Side-chain changes in a nanobody against UPF0102 protein JGI23_01712

The target is JGI23_01712, a bacterial protein of the UPF0102 family, and the sequence used here may cover just one domain of it. The binder is a nanobody (VHH).

Target sequence: MKDKGKIGEEIAVKFLSEKGYKILRRNYRFGHGEIDIIAMDGDILVFVEVKTRFSDKFGLPEDSVTIKKRKQLKKIAGAFLQFNDVKFSECRFDVVSIILQGRNVQINHIENAFQ

Starting nanobody: QVQLVESGGGLVQAGGSLRLSCAASGRTSSVNAMGWFRQAPGKEREFVAAILRSLGITYYADSVKGRFTISRDNAKNTVYLQMNSLKPEDTAVYYCAALGSKFRGKSAEYVDYWGQGTQVTVSS

This is the structural model for those sequences.
């Protein structure tokens, strides 16, 4: 059985690509953390957190990102910008929340999820 | 065109503090980051600190980490550099810098606009 994180990431990549995003990096790591997807929405640089749940678990995936996780993601995004020569007009953090229910896939894309 | 006006430089004893300000005016919507570089006599201009407009992500030179704090007041288009625990080796002209559509922290090559500079002198 594939890791649900890997399944969710593949779904998110396809979803964002179909929206016209250009995928720059996947699983960008710095220190002990990572950013799941780094992409361009036109000239906007987007850092994406992917959240996935199978429907046979109780509860819904949280769309929010904890304050601790926000600080971690900002540190990793800062490292990306320091070590990679990328042109952009704006940057933001998005969440792609995915619920897998049998054959059904439910995707909630939250643009500008936190600051 | 973007204009940068620095203030807050001066003379201070080692261990002391200063707060620099840099107010940006003009077409500031094209400015993605603001920050500070410094130049001591006989040395090249070196990166000190920067802050991104959108996410508030900050960068510091290793020599100032833990002592200096950069911050931004979005309403005033102003960045501040709080300099604590100052050392004689911090003596330099401090230049405000603004970066446009391309960002690469720590590199003067990508600075689009410079201020006139403000002198900071730290005496023993």
């Amino acid at each position: 059985m594939k890791d649900k994180g890997k399944i969710g990431e593949e779904i998110a990549v396809k979803f964002l690509s179909e929206k016209g995003y250009k995928i720059l990096r996947r699983n960008y790591r710095f220190g002990h953390g990572e950013i799941d997807i780094i992409a361009m929405d036109g000239d906007i640089l987007v850092f994406v957190e992917v959240k996935t749940r199978f429907s046979d678990k109780f509860g819904l995936p949280e769309d929010s990102v904890t304050i601790k996780k926000r600080k971690q993601l900002k540190k990793i995004a800062g490292a990306f910008l320091q070590f990679n020569d990328v042109k952009f007009s704006e940057c933001r953090f998005d969440v792609v929340s995915i619920i897998l229910q049998g054959r059904n896939v439910q995707i909630n894309h939250i643009e500008n999820a936190f600051q | 065109q973007v204009q940068l006006v620095e203030s807050g430089g001066g003379l201070v004893q080692a261990g002391g503090s200063l707060r620099l300000s840099c107010a940006a005016s003009g077409r500031t919507s094209s400015v993605n980051a603001m920050g500070w570089f410094r130049q001591a006599p006989g040395k090249e201009r070196e990166f000190v600190a920067a802050i991104l407009r959108s996410l508030g992500i900050t960068y510091y030179a290793d020599s100032v980490k833990g002592r200096f704090t950069i911050s931004r007041d979005n309403a005033k288009n102003t960045v501040y550099l709080q300099m604590n625990s100052l050392k004689p080796e911090d003596t330099a002209v401090y230049y405000c810098a603004a970066l446009g559509s391309k960002f690469r922290g720590k590199s003067a090559e990508y600075v689009d606009y410079w201020g006139q500079g403000t002198q900071v002198t730290v005496s023993s």

The site on the target takes in a helical stretch (K74, A77, G78, L81, Q82, F83), the loop that follows it (N84 to S89), a strand (E90 to F93) and the end of the chain (F114, Q115). Numbering is sequential along each chain and follows no antibody scheme. All structures and binding effects described here are model predictions and should not be taken for experimental results.

In the starting design, N32 of CDR1 hydrogen bonds to the backbone of target F88. In CDR2, L55 rests against target C91 and F93, while Y59 lies over G78 and Q82 and hydrogen bonds to the G78 backbone. In CDR3, K102 forms a salt bridge with target D85 and contacts K87, and F103 sits against L81 and F88. Each variant changes one nanobody residue and is compared with the working design, the best one so far.

The first variant is I57V, in CDR2, and computed binding goes down sharply. I57 only grazes K74, A77 and G78 on the target helix, yet with valine the model cannot place the nanobody reliably. Valine keeps the branched shape but is a carbon shorter, so the reach of isoleucine may matter more than its light contact suggests.

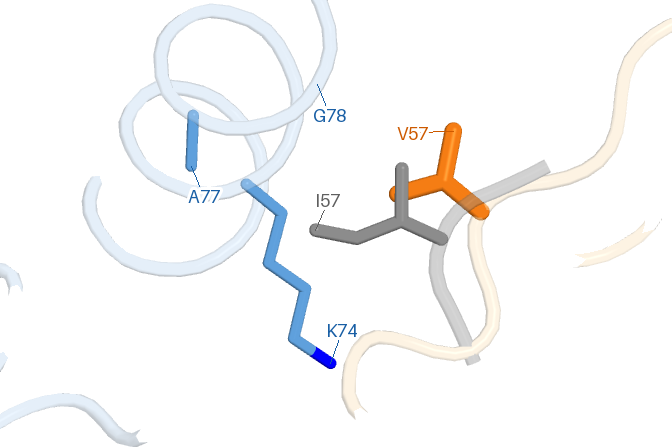
Close-up of I57V beside target K74, A77 and G78, with the old side chain in gray, the new one in orange and target residues in blue. These views use one predicted model apiece and draw its polar contacts as dashes; the text follows the consensus of the predictions, so the two can differ.

For Y59H, also in CDR2, the predicted effect is strongly negative. The tyrosine covers target G78 and Q82 and hydrogen bonds to the G78 backbone, whereas the histidine variant has no dependable bound structure. Glycine leaves an open patch on a helix surface, and the smaller, more polar histidine ring probably covers it less well.

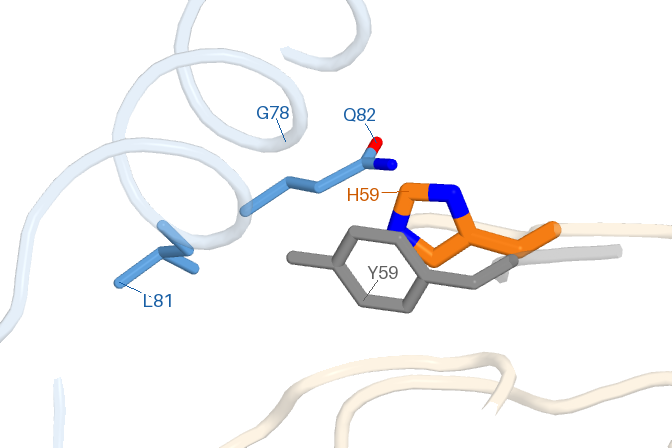
Y59H with target G78, L81 and Q82.

With I57S, the modelled interaction gets much weaker. Serine replaces the hydrophobic group near target K74, A77 and G78 with a short polar one, and the binding geometry again becomes uncertain. Both substitutions at 57 shorten the side chain, which points to a need for enough nonpolar bulk beside the helix.

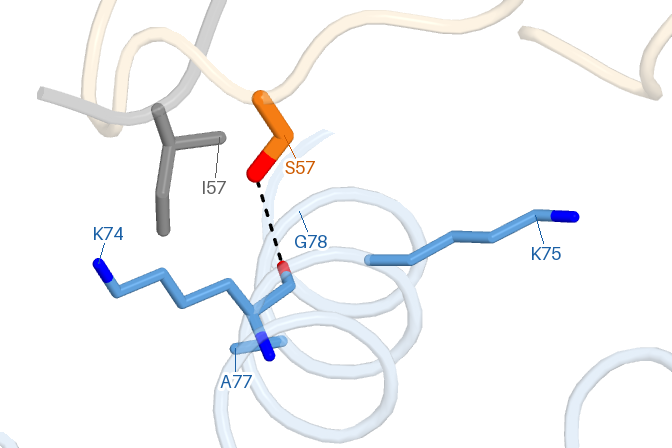
I57S with target K74, K75, A77 and G78.

F103M, in CDR3, is predicted to be about neutral. Methionine keeps the contact with target F88, gives up L81 and adds a backbone-to-backbone hydrogen bond with F88. The nanobody shifts, so that L55 gains a backbone hydrogen bond to target K74 and a contact with Q115, and I57 settles against K74. Meanwhile N32 and Y59 lose their hydrogen bonds to the target backbone. Gains and losses appear to cancel, and the starting sequence remains the working design.

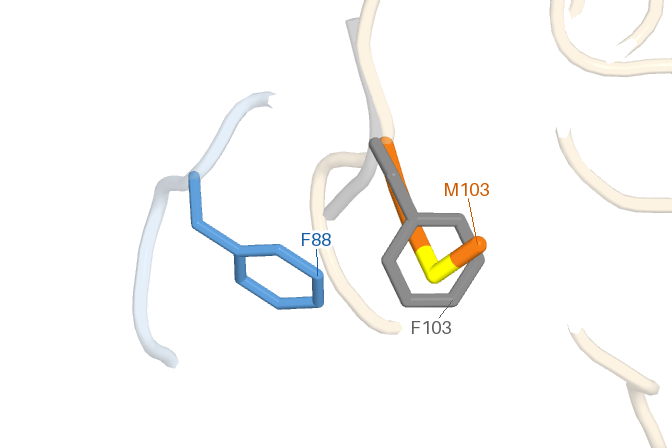
F103M beside target F88, with the old binder laid onto the new pose.

Next is N32K, in CDR1, and computed binding goes up. The asparagine's hydrogen bond to the backbone of target F88 gives way to a lysine that lies along E90 and forms a salt bridge with it. A long, positively charged side chain is a natural partner for this carboxylate. The nanobody shifts here too: L55 gains the bond to target K74 and the Q115 contact, I57 meets K74, and Y59 loses its bond to G78. A similar rearrangement brings no net benefit in F103M, so the new charge pair is a plausible source of the gain. N32K enters the working design.

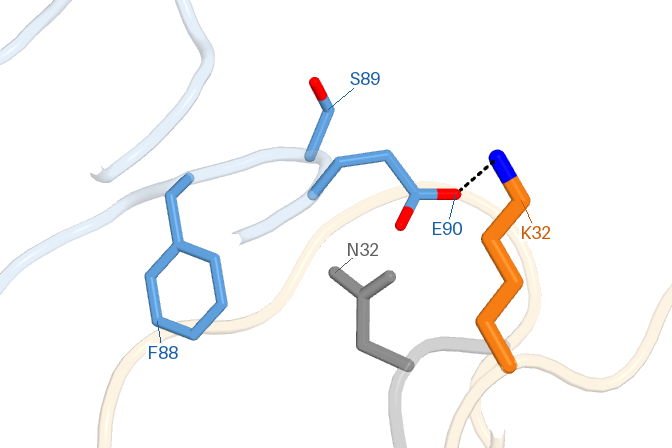
N32K with target F88, S89 and E90.

L55Y, in CDR2, is predicted to be strongly deleterious. In the working design, L55 nestles among target C91, R92, F93 and Q115, and its backbone hydrogen bonds to K74. With tyrosine, no convincing complex emerges. The long, rigid ring and its hydroxyl may simply not fit where leucine does.

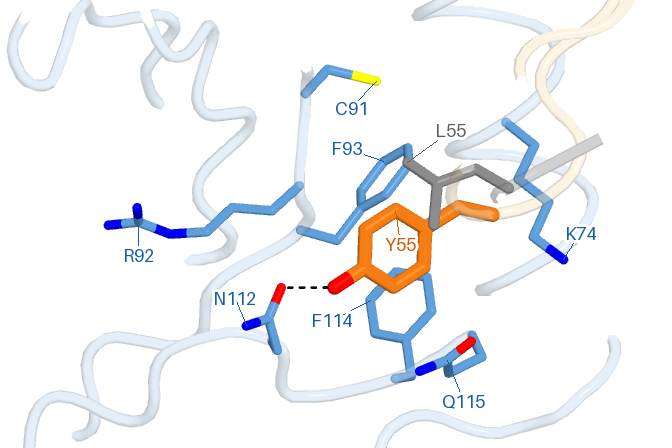
L55Y with target K74, C91, R92, F93 and Q115 among the residues drawn.

The predicted effect of F103G, in CDR3, is positive. The phenylalanine at this stage contacts target F88 and S89 and shares a backbone hydrogen bond with F88, while glycine only brushes K87 and F88. The neighbouring R104 takes over, lying against F88 and hydrogen bonding to the backbones of F88 and S89. Glycine probably gives CDR3 the room or flexibility to meet the target loop in a different way. The gain comes even though K32 loses its salt bridge with target E90, L55 its contact with R92 and Y59 its contact with Q82. The working design becomes N32K+F103G.

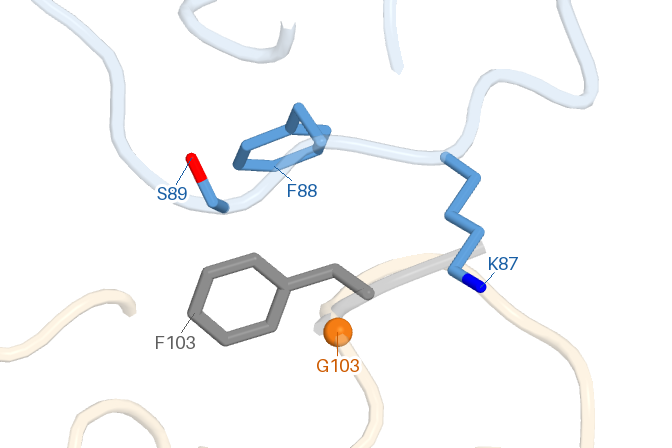
F103G with target K87, F88 and S89.

K102P, one position earlier in CDR3, makes the modelled interaction weaker. The lysine by now only skims target K87, and proline makes fuller contact with F88 and S89. The K32 salt bridge and the L55 and Y59 contacts just lost all return. However, R104 loses its backbone bond and side-chain contact with target F88, and framework K65 leaves Q82. Proline restricts the backbone and may undo the loop arrangement that G103 allows.

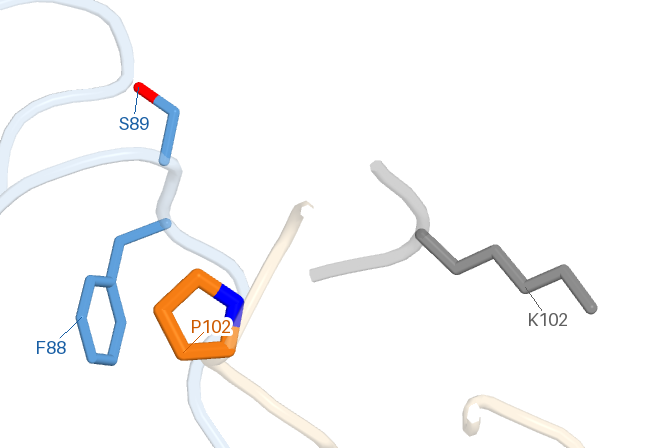
K102P with target F88 and S89, the old binder laid onto the new pose.

Computed binding goes down with A108E, further along CDR3. Neither alanine nor glutamate holds a lasting contact with the target, and the one difference at the interface is that Y59 regains target Q82. The contacts do not explain the loss.

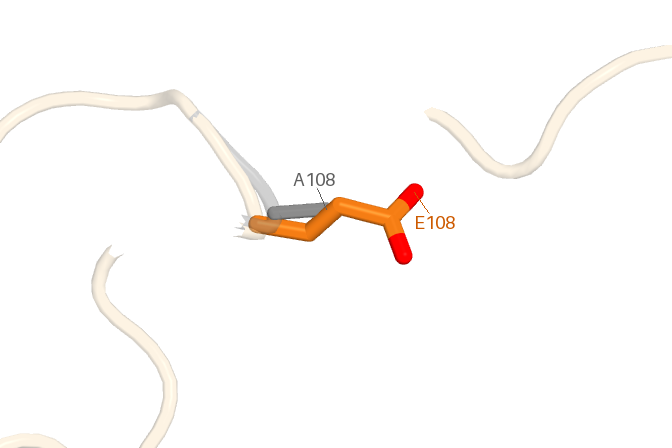
A108E, with no target residue close enough to be drawn.

L99R, near the start of CDR3, has a large negative predicted effect. L99 makes no persistent contact with the target, yet the arginine variant cannot be placed with any certainty. The leucine may help support the shape of CDR3, which a long, charged side chain could disturb, but the contacts give no direct evidence.

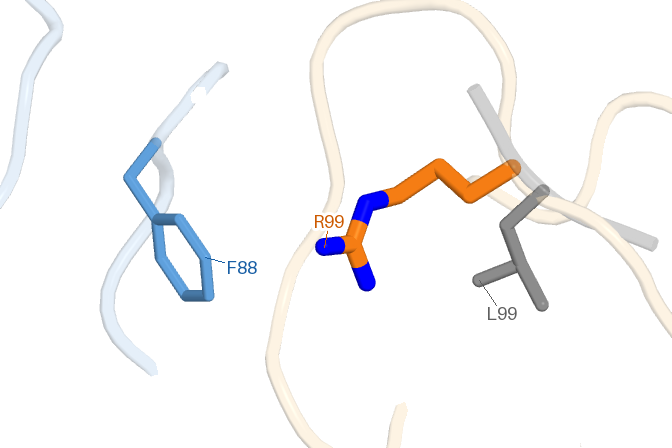
L99R with target F88.

For G105L, in CDR3, computed binding falls steeply. The glycine lightly touches target V86 and F88, and leucine finds no stable partner. R104 moves from target F88 to D85, and K65 loses Q82. A backbone bond between G103 and target F88 and the return of L55 to R92 do not compensate. The leucine seems to rearrange the loop while adding no contact of its own.

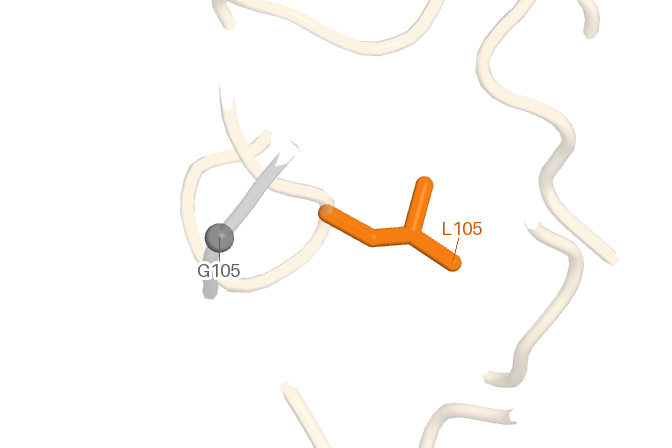
G105L, with the old binder laid onto the new pose and no target residue close enough to be drawn.

The modelled interaction gets far weaker with L55K. The leucine sits against target C91, F93 and Q115, and with lysine the model settles on no trustworthy arrangement. A charged amine is probably a poor match for the nonpolar surfaces of C91 and F93, and target K74 and R92 nearby carry the same charge.

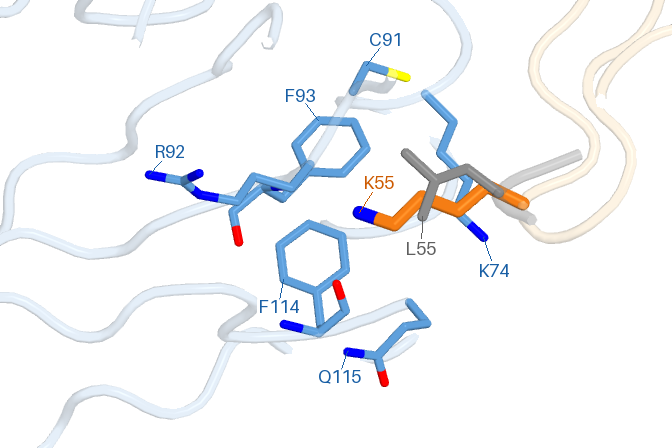
L55K with target K74, C91, R92, F93, F114 and Q115, the variant laid onto the earlier design's pose.

G105M is predicted to be highly deleterious. Methionine gives up the glycine's light touch on target V86 and F88 and makes no lasting contact in return. R104 loses its hold on F88 and S89 and forms a salt bridge with D85, while K32 pairs with E90 again and Y59 returns to Q82. Even with these charge pairs, a hydrophobic side chain at 105 appears to cost the loop its arrangement without offering a replacement.

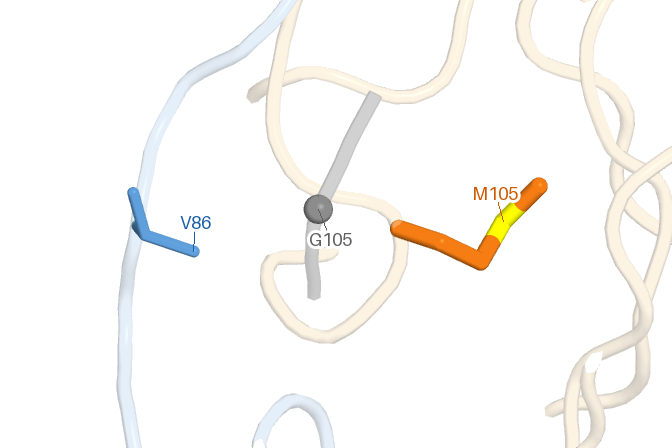
G105M with target V86.

With L55I, computed binding goes down by a large margin. Isoleucine keeps the backbone hydrogen bond to target K74 and touches the same C91, F93 and Q115, so the contacts do not account for the result. Moving the branch closer to the backbone may spoil the fine fit or strain CDR2. Like tyrosine and lysine, even this isomer fails to stand in for leucine.

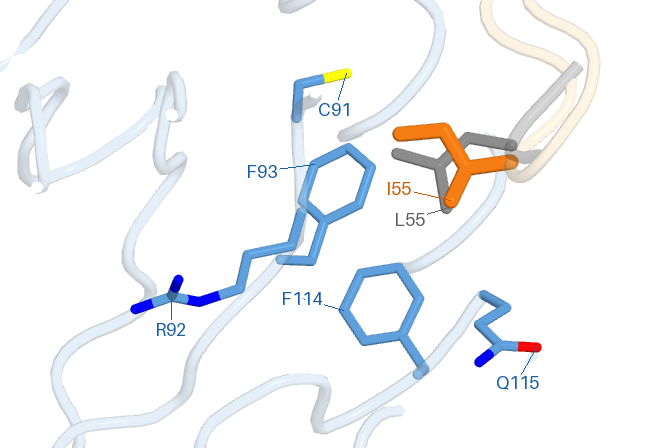
L55I with target C91, R92, F93, F114 and Q115.

G105N is predicted to be beneficial. Where glycine only brushes target V86 and F88, asparagine hydrogen bonds to the backbones of L81 and V86, rests against V86 and adds a backbone-to-backbone bond with it. K32 recovers its contact and salt bridge with target E90, and L55 regains R92. R104 lets go of F88, as it does with leucine or methionine at 105, and of S89 too. The likely difference is that the short amide supplies a new anchor, pairing with exposed backbone where the target helix runs into the loop. The working design is now N32K+F103G+G105N.

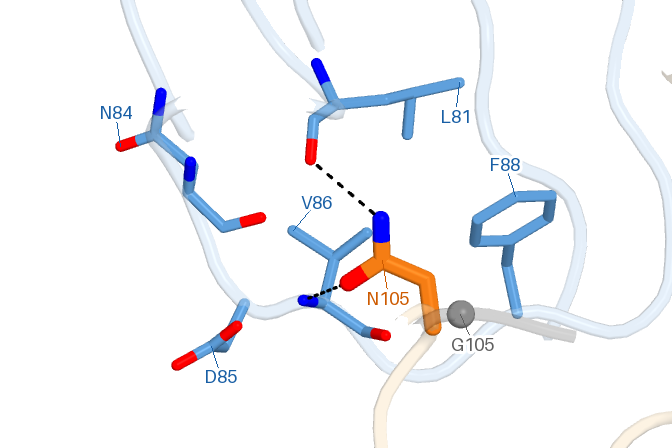
G105N with target L81, N84, D85, V86 and F88.

The predicted effect of K106Q, in CDR3, is large and negative. The lysine forms a salt bridge with target D85 and hydrogen bonds to the Q82 backbone. Glutamine bonds to the backbones of L81 and Q82 but has no charge to offer D85. Its neighbours also loosen: R104 loses a bond to the D85 backbone, and N105 loses its close contact and backbone-to-backbone bond with V86. A new bond from the Y60 backbone to target Q82 does not make up for this. The charge at 106 probably helps hold this whole stretch of CDR3 in place.

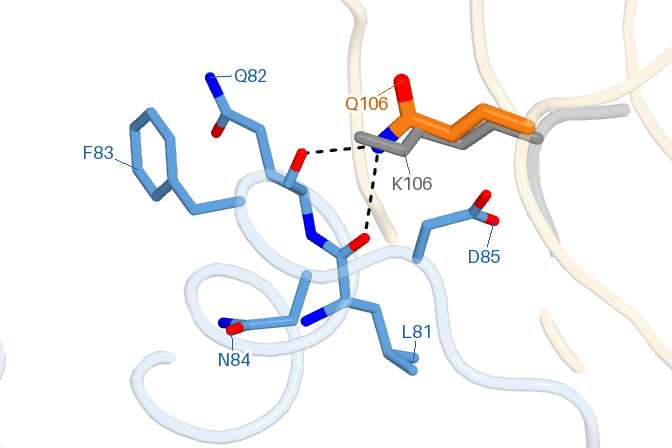
K106Q with target L81, Q82, F83, N84 and D85.

K32E sends computed binding sharply down. The lysine lies against target E90 in a salt bridge, and the glutamate variant yields no reliable complex. Reversing the charge would set one carboxylate against another. With asparagine in between, the ranking at 32 runs from positive through neutral to negative, as expected opposite an acidic residue.

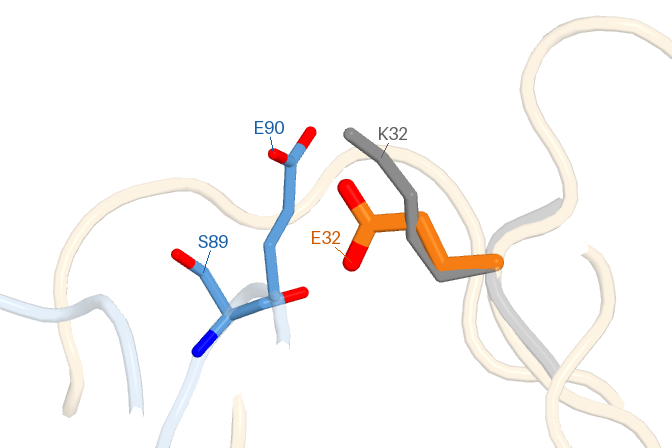
K32E with target S89 and E90, the variant laid onto the earlier design's pose.

With Y59L, the modelled interaction becomes much weaker. The tyrosine now spreads across target G78, L81 and Q82 without its original hydrogen bond, and with leucine the nanobody's position is left in doubt. Since neither histidine nor leucine can replace it, the broad, flat ring seems to be what suits this face of the helix.

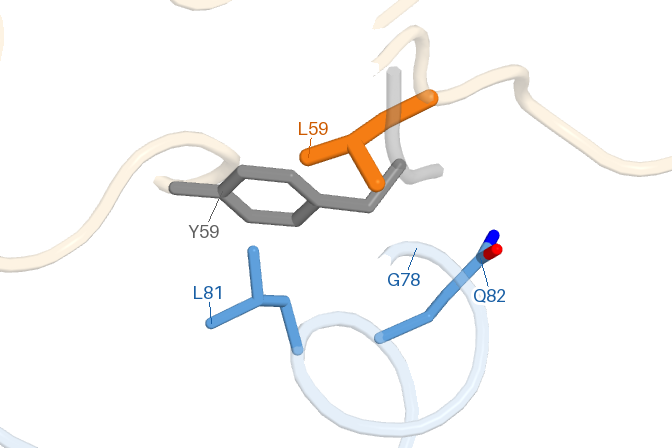
Y59L with target G78, L81 and Q82.

N105R is predicted to be severely deleterious. Arginine abandons the asparagine's hydrogen bonds to target L81 and V86 and reaches instead to F88 and the backbone of S89. K106 loses its salt bridge with target D85, L52 leaves C91 and S101 leaves S89. Arginine can donate hydrogen bonds, but it is probably too long to make them where asparagine does. The working design keeps N105.

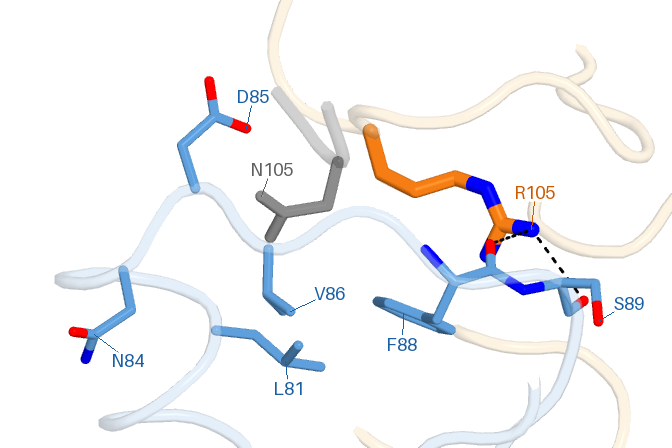
N105R with target L81, N84, D85, V86, F88 and S89.

The best design overall is N32K+F103G+G105N. Its computed binding is far stronger than that of the starting nanobody, and its interface is modelled with confidence.

Final nanobody: QVQLVESGGGLVQAGGSLRLSCAASGRTSSVKAMGWFRQAPGKEREFVAAILRSLGITYYADSVKGRFTISRDNAKNTVYLQMNSLKPEDTAVYYCAALGSKGRNKSAEYVDYWGQGTQVTVSS

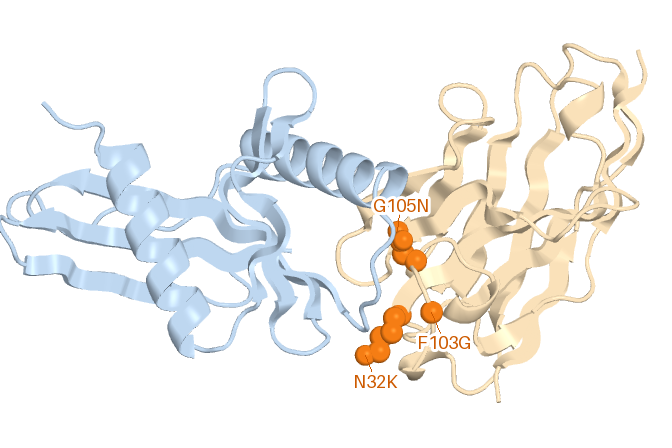
The whole final complex, with the target in pale blue, the binder in pale orange and the side chains that differ from the start as orange spheres.

Against this target, the predictions favor a closely fitted hydrophobic CDR2. That means leucine at 55 against target C91, R92, F93 and Q115, isoleucine at 57 against K74, A77 and F93, and tyrosine at 59 across G78, L81 and Q82. Every substitution tried at these positions, however conservative, greatly weakens the modelled interaction. Around them, L52 touches target C91, and framework D62 and K65 hydrogen bond to Q82, though these positions are untested.

The predictions also favor positive charge opposite the site's acidic residues, with lysine at 32 for target E90 and lysine at 106 for D85. In CDR3 they favor glycine at 103, which needs little contact of its own, and a short amide at 105 to hydrogen bond with the backbone of target L81 and V86, while R104 lies against D85 and S101 against S89. They count against a negative charge at 32, loss of the charge at 106, proline at 102, and hydrophobic or long side chains at 105. Arginine at 99 and glutamate at 108 are also best avoided, a reminder that residues with no lasting target contact can still affect predicted binding.